# Substitutions in a minibinder against a Rhodanobacteraceae CHC2 zinc finger

The binder covered a surface formed mainly by two helices of its target, a CHC2 zinc finger protein from Rhodanobacteraceae (the sequence may represent one domain). Leucine, isoleucine, valine and alanine made much of this surface hydrophobic, with charged side chains interspersed.

Target sequence: MPSALREVEAGPLELVLSRLDRPRRSGRGYLCRCPAHEDRAASLSIAAGDDGRVLLHCFAGCSVDDVVAALGLQRRDLFPPNLRRAHTPEERRAAWRASREAAWAAALGVLGREALVIEIAAGSLAAGEPLSAEDLARLRVACERVEGARAVLT

The starting minibinder had 91 residues and three helices, with a long loop between the second and third.

Starting sequence: SEERERRIREIKRKAEEFVERIESIVKNKDKYSEEELPAKFEEFIDDAKEVYDMILALYGDEKAEDVPEHPGALNSRINREGMAEYRRRRQ

Modelled complex:
Amino acid sequence: MPSALREVEAGPLELVLSRLDRPRRSGRGYLCRCPAHEDRAASLSIAAGDDGRVLLHCFAGCSVDDVVAALGLQRRDLFPPNLRRAHTPEERRAAWRASREAAWAAALGVLGREALVIEIAAGSLAAGEPLSAEDLARLRVACERVEGARAVLT
Amino acid sequence: SEERERRIREIKRKAEEFVERIESIVKNKDKYSEEELPAKFEEFIDDAKEVYDMILALYGDEKAEDVPEHPGALNSRINREGMAEYRRRRQ
């Protein structure tokens, strides 16, 4: 072992894959259920870029920061050591604030969209267009998402 | 009926009000402290749940025959062109 007593990994891709639940090889990379949301469909794509960084993309729209946080990692863990830089405590606090602010902004965006869903349904009723059973099911989802935001934003 | 139409008008009024509220919160999110935001979200969440419950009550007062069984238009409006068109009407 090197003189430093820390995790010995071949690279950031192996670190990220070790934190995921049963990633599967798929073409140029890996697919896995996203750890940042209740995923049924293996929505997370994981790959290594040409410079060795880990590229993450959730097709359900979770941010890279949310995915990384759900894995118990930091964004810098996606980079090989030669691309990392040391972060001061102040830089780490700023990154944490920015990540939190991004999560709030994303949640507000979701709330704004779901509120418009409810308003569009109300407008349809006012125009004399009845809501179908499928429309009512979509409204239930909208209300559940709005209520779920309480736990995220409070 | 006239009562149903009154309920629908109230639903529309309340829905417009709470959307204006969330749009204001989103527009001004950088101006709010961590102490102010929870109260604003609580108000919005309560309003949204109220409008949803009012919509369900319309259908709870109707027989099952009053609920259409065809595919709904709401998803089409939301997921393709409905959101963009809706926002244009509001400007």
């Amino acid at each position: 072992m090197p003189s430093a007593l820390r995790e010995v990994e071949a690279g950031p891709l192996e670190l990220v894959l070790s934190r995921l639940d049963r990633p599967r090889r798929s073409g140029r990379g890996y697919l896995c259920r996203c750890p940042a949301h209740e995923d049924r469909a293996a929505s997370l794509s994981i790959a290594a870029g040409d410079d060795g960084r880990v590229l993450l993309h959730c097709f359900a729209g979770c941010s890279v920061d949310d995915v990384v946080a759900a894995l118990g990692l930091q964004r810098r863990d996606l980079f090989p050591p030669n691309l990392r830089r040391a972060h001061t405590p102040e830089e780490r606090r700023a990154a944490w604030r920015a990540s939190r602010e991004a999560a709030w902004a994303a949640a507000l965006g979701v709330l704004g969209r779901e509120a418009l869903v409810i308003e569009i349904a109300a407008g349809s009723l006012a125009a004399g267009e009845p809501l179908s059973a499928e429309d009512l099911a979509r409204l239930r989802v909208a209300c559940e998402r709005v209520e779920g935001a309480r736990a995220v934003l409070t | 009926s006239e009562e149903r139409e009154r309920r629908i008008r109230e639903i529309k009024r309340k829905a417009e009000e709470f959307v204006e509220r969330i749009e204001s919160i989103v527009k001004n999110k950088d101006k709010y402290s961590e102490e102010e935001l929870p109260a604003k979200f609580e108000e919005f969440i309560d309003d949204a749940k109220e409008v949803y419950d009012m919509i369900l009550a319309l259908y709870g007062d109707e027989k099952a025959e009053d609920v259409p069984e065809h595919p709904g238009a709401l998803n089409s409006r939301i997921n393709r062109e409905g959101m963009a068109e809706y926002r244009r009407r509001r400007q």

All structures and changes in binding described here were computed, not measured. Each mutant was made from the current lead, initially the starting design, and compared with it. Substitutions always refer to the binder.

## 1. Y59L

Y59, in the binder's second helix, lay against target L125, L131 and L136 and hydrogen-bonded to the L131 backbone. With leucine in its place, predicted affinity fell sharply. The mutant could not be placed confidently on the target. Leucine is shorter and has no hydroxyl, so it probably sacrificed both packing and the hydrogen bond.

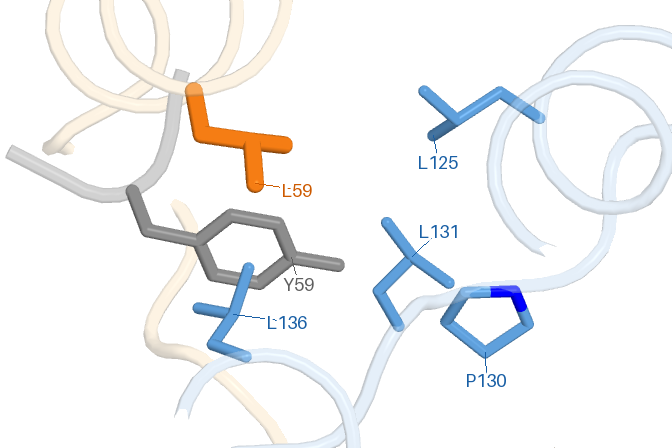
Y59L beside target L125, P130, L131 and L136, with the old side chain gray, the new one orange and target residues blue. Only one of the repeated predictions is pictured each time, with dashes for its possible hydrogen bonds; the text follows the consensus of the predictions, so the two can differ.

## 2. E42K

This substitution reversed the charge of E42, a second-helix residue that formed a salt bridge with target R150. The modelled interaction got weaker. K42 rested against target T154 instead, and the likely cost was placing a positive charge near the arginine.

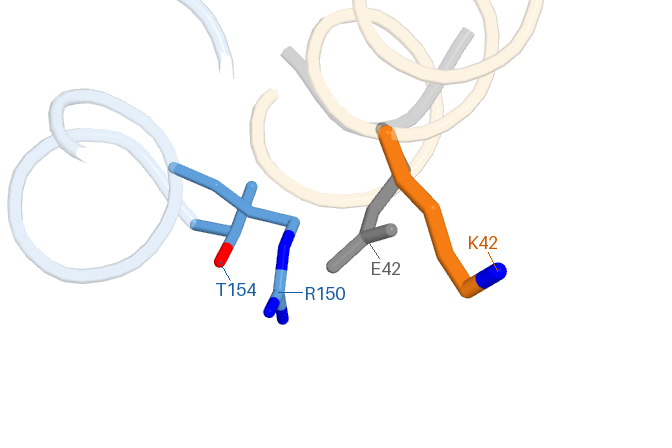
E42K with target R150 and T154.

## 3. E34G

Glycine replaced E34, which sat in the loop before the second helix and had no consistent target contact. Predicted affinity fell steeply. G34 only grazed target W104, which binder P38 now also touched. These contacts did not explain the loss, although glycine may have made the loop too flexible.

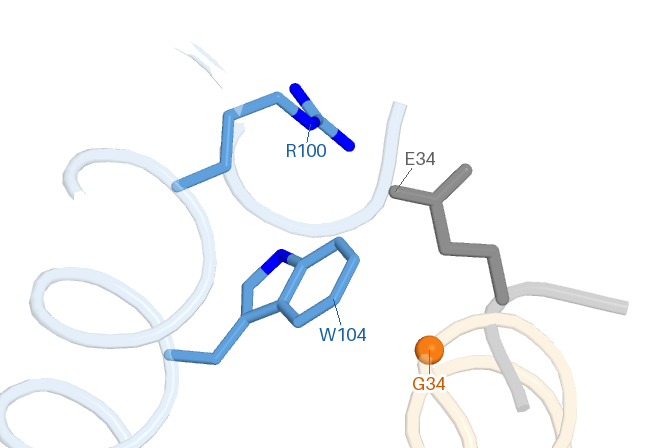
E34G with target R100 and W104.

## 4. D46S

D46, one helical turn from E42, also formed a salt bridge with target R150. Changing it to serine made the modelled interaction much weaker, and no reliable binding arrangement emerged. A small neutral hydroxyl presumably could not replace the carboxylate facing the arginine.

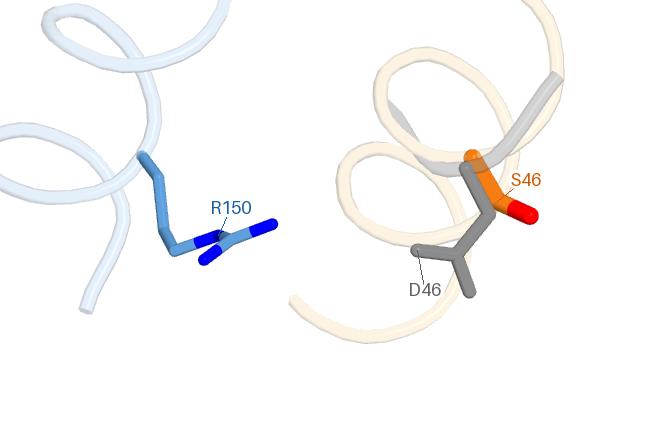
D46S with target R150.

## 5. D61Y

D61, just beyond the second helix, made no lasting contact with the target and was changed to tyrosine. Predicted affinity rose greatly, and this mutant became the current lead.

Y61 itself only brushed target L136. Elsewhere, binder V19 gained packing with target L116, binder A64 met target C143, and the backbone of binder E65 hydrogen-bonded to target R140. Binder L74 lost its packing against target D135. The benefit was probably indirect, with the long loop settling differently along the target.

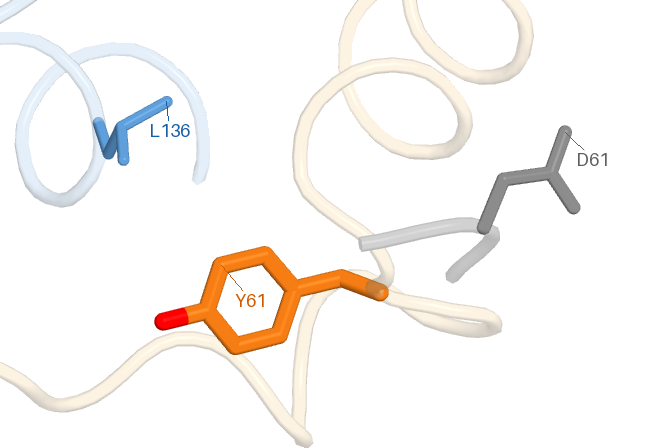
D61Y with target L136, the old binder superimposed on the new pose.

## 6. V67E

In the current lead, loop residue V67 lay against target L136 and R140, and its backbone hydrogen-bonded to R140. Glutamate here made the modelled interaction far weaker. The mutant's position on the target was uncertain. Despite the nearby arginine, a charged group was probably a poor match for a spot packed against leucine.

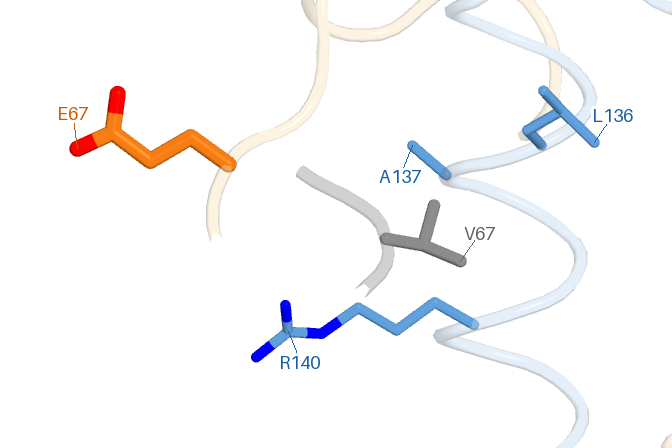
V67E with target L136, A137 and R140, the mutant superimposed on the earlier design's pose.

## 7. Y52I and H70N

Isoleucine replaced second-helix Y52, which touched target C143, and asparagine replaced loop residue H70, which touched target A133 and E134. Predicted affinity rose, and both substitutions joined D61Y in the current lead.

I52 nestled among target I118, L139, A142 and C143, while N70 met target E134 and A137. Binder E42 added packing with target R150, and binder K49 regained contact with target C143 and a salt bridge to E147. A branched aliphatic side chain plausibly fitted between the target helices better than tyrosine, but this mutant could not separate the two substitutions.

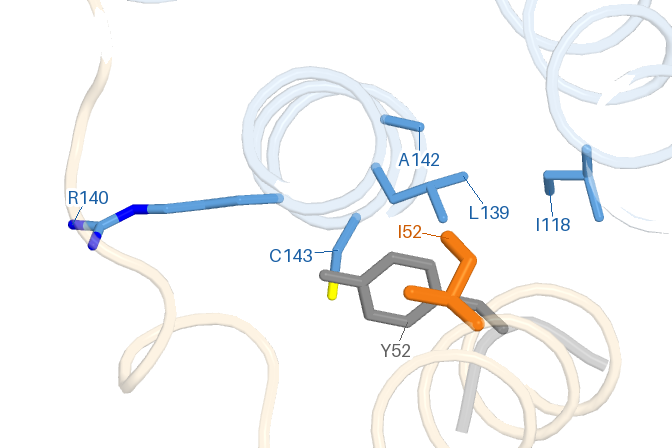
Y52I with target I118, L139, R140, A142 and C143.

## 8. P38R

P38, early in the second helix, touched the target's last residue, T154. Arginine left predicted affinity about the same and was not kept. R38 retained that contact and hydrogen-bonded to the T154 backbone, but it also approached target R100, whose like charge may have offset the gain.

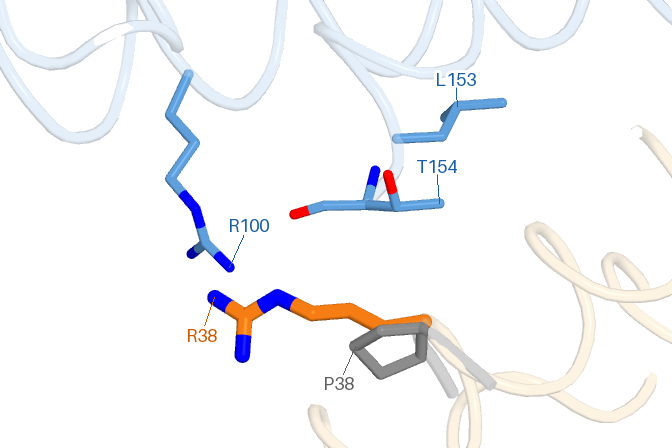
P38R with target R100, L153 and T154.

## 9. E42S

Serine replaced E42, which in the current lead touched target R150 and T154 and formed a salt bridge with R150. The modelled interaction held steady, so the lead stayed. S42 hydrogen-bonded to R150, binder K49 gained contact with target V146, and binder L37 lost target W104. A neutral polar partner for the arginine apparently sufficed at this position.

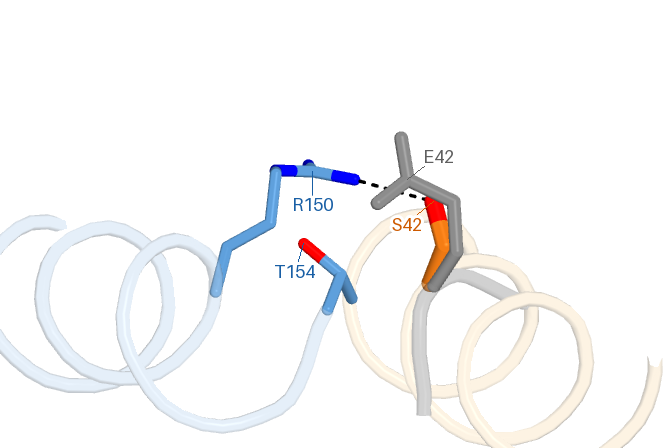
E42S with target R150 and T154.

## 10. F41L

Second-helix F41 sat among target W104, L108, L111 and L153. Trimming it to leucine made little difference to predicted affinity, and F41 was retained. L41 kept these partners except L108. Among other shifts, binder I22 reached target G112 and binder I45 reached target A149, so nearby packing may have compensated for the smaller side chain.

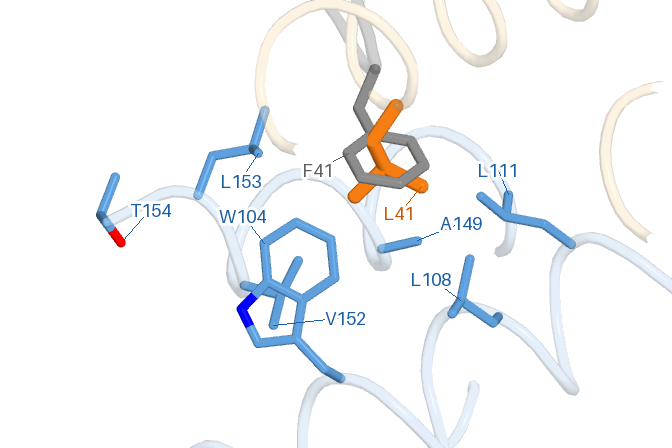
F41L with target residues including W104, L108, L111 and L153.

## 11. P38R and N70H

This mutant paired arginine at P38, which touched target T154, with a return to histidine at N70, which touched target E134 and A137. Predicted affinity was essentially unchanged, and neither substitution was kept. R38 hydrogen-bonded to the T154 backbone, and H70 again met target A133 and E134. Since P38R alone was also neutral, position 70 seemed to accept either residue.

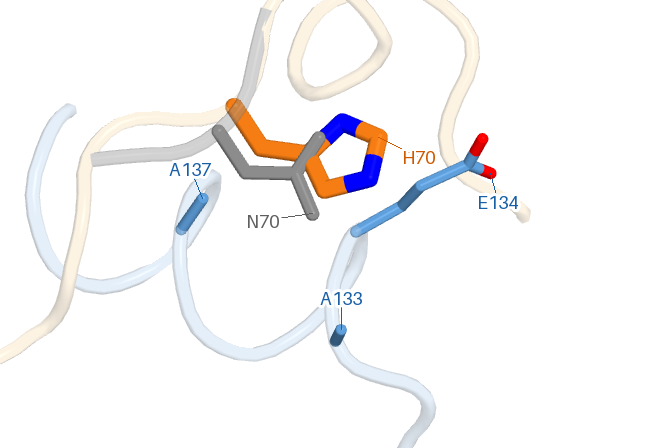
N70H with target A133, E134 and A137.

## 12. S76K

Lysine replaced S76, which lay late in the long loop against target E134 and D135. The modelled interaction stayed about as strong, and the lead kept serine. K76 touched E134 but formed no salt bridge with either acid, perhaps explaining why the added charge brought no benefit. Contacts elsewhere were both gained and lost.

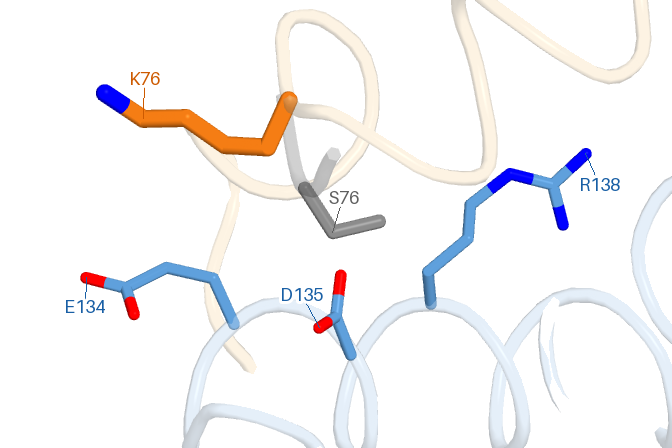
S76K with target E134, D135 and R138.

## 13. E69D

Loop residue E69 formed salt bridges with target R40 and R140 and packed against the latter. Shortening it to aspartate left predicted affinity level, and the substitution was not carried forward. D69 still paired with R140, suggesting that the reach to R40 was dispensable.

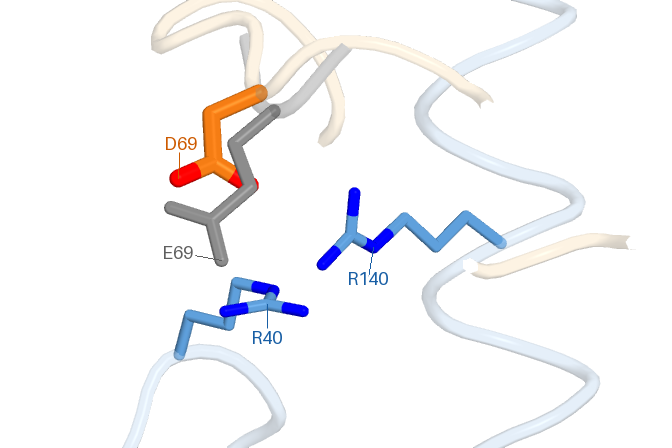
E69D with target R40 and R140.

## 14. Y86L

Y86, in the third helix, covered target G112, R113 and L116. With leucine there, the modelled interaction was much the same, and the lead stood. L86 touched only L116, while binder F18 gained contact with target E119 and binder R77 formed a salt bridge with target E129. These gains may have balanced the loss of the ring.

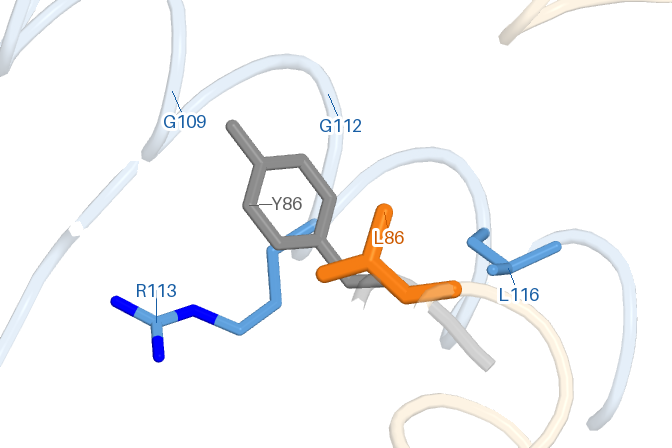
Y86L with target G109, G112, R113 and L116.

## 15. E42S and N70H

Serine replaced E42, the partner of target R150 and T154, while histidine replaced N70 beside target E134 and A137. Predicted affinity showed no clear change, so neither was adopted. S42 hydrogen-bonded to R150, and H70 touched target A133 and E134. Restoring histidine again cost nothing evident, which pointed to Y52I as the likelier source of the gain in mutant 7.

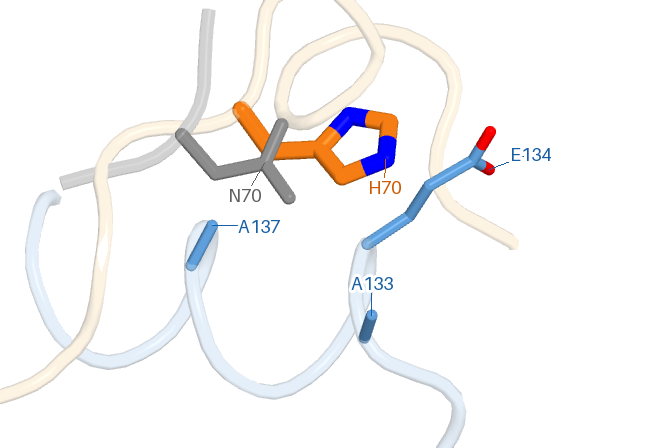
N70H with target A133, E134 and A137.

## 16. E42D and Y86L

Two side chains were shortened together: E42, next to target R150 and T154, and Y86, over target G112, R113 and L116. The modelled interaction remained comparable, leaving the lead in place. D42 preserved the R150 salt bridge and the T154 contact, and L86 touched R113 and L116. Each apparently retained enough of the original chemistry.

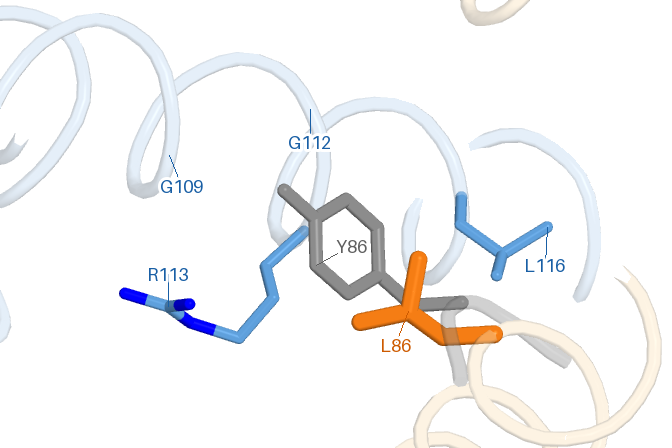
Y86L with target G109, G112, R113 and L116.

## 17. A73Y

A73, in the long loop, rested on target A137 and R138. Enlarging it to tyrosine did not appreciably move predicted affinity, and alanine stayed. Y73 kept both contacts and extended to target V141. The site seemed to have room for a ring without rewarding it.

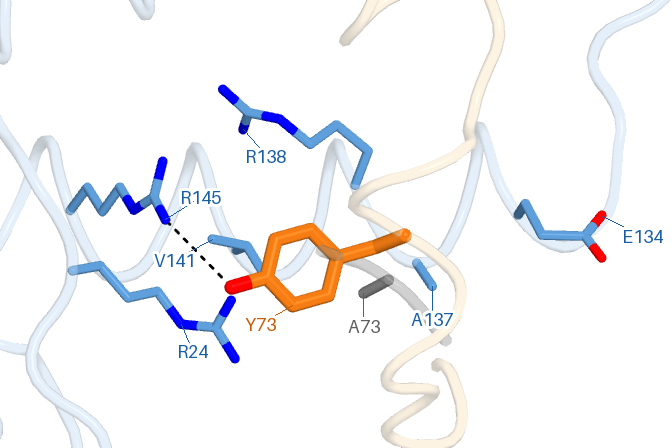
A73Y with target residues including A137, R138 and V141.

## 18. P38R and F41L

Arginine replaced P38 beside target T154, and leucine replaced F41 among target W104, L108, L111 and L153. Predicted affinity stayed near that of the current lead, which was retained. R38 hydrogen-bonded to the L153 backbone, and L41 lost touch with L111. Binder E42 lost its salt bridge to target R150 while binder E34 gained one to target R100, so the changes may have roughly cancelled.

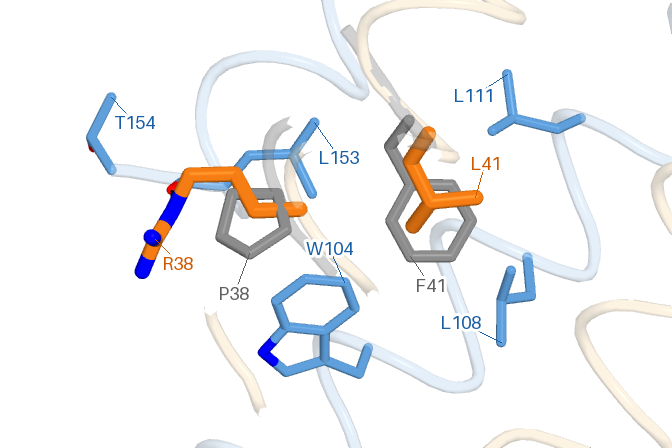
F41L and P38R with target W104, L108, L111, L153 and T154.

## The overall best design

Mutant 7, carrying Y52I, D61Y and H70N, was the best design, with predicted affinity far above that of the start.

Final sequence: SEERERRIREIKRKAEEFVERIESIVKNKDKYSEEELPAKFEEFIDDAKEVIDMILALYGYEKAEDVPENPGALNSRINREGMAEYRRRRQ

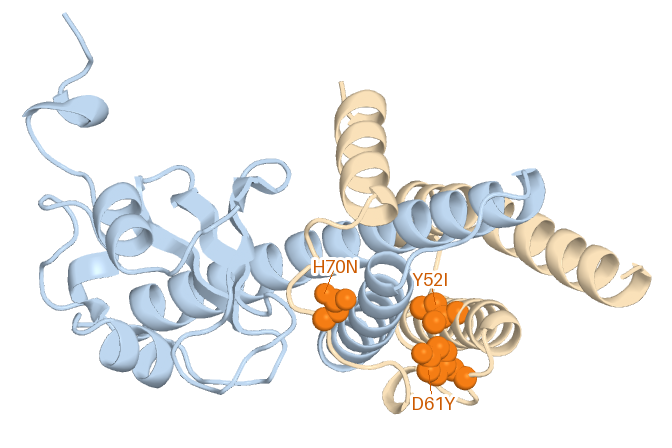
The whole final complex, with the target pale blue, the binder pale orange and side chains that differ from the start as orange spheres.

## What this target wants from a binder

The predictions favored hydrophobic packing along the target's two helices, supported by specific polar contacts. On the binder's second helix, they favored tyrosine at 59, able both to pack and to hydrogen-bond to the backbone of target L131, and an acid at 46 facing target R150. Isoleucine at 52, against target I118 and L139, probably helped as well. In the long loop, they favored a nonpolar valine at 67 and tyrosine over aspartate at 61, the latter apparently for its effect on surrounding contacts.

Binder positions 41 and 86 accepted leucine in place of a ring, and position 42 accepted either acid or serine. The alternatives tried at 38, 69, 70, 73 and 76 made little predicted difference, even when they added contacts. The predictions argued against leucine at 59, serine at 46, a positive charge at 42, a negative charge at 67 and glycine at 34, where even a residue without steady target contact mattered.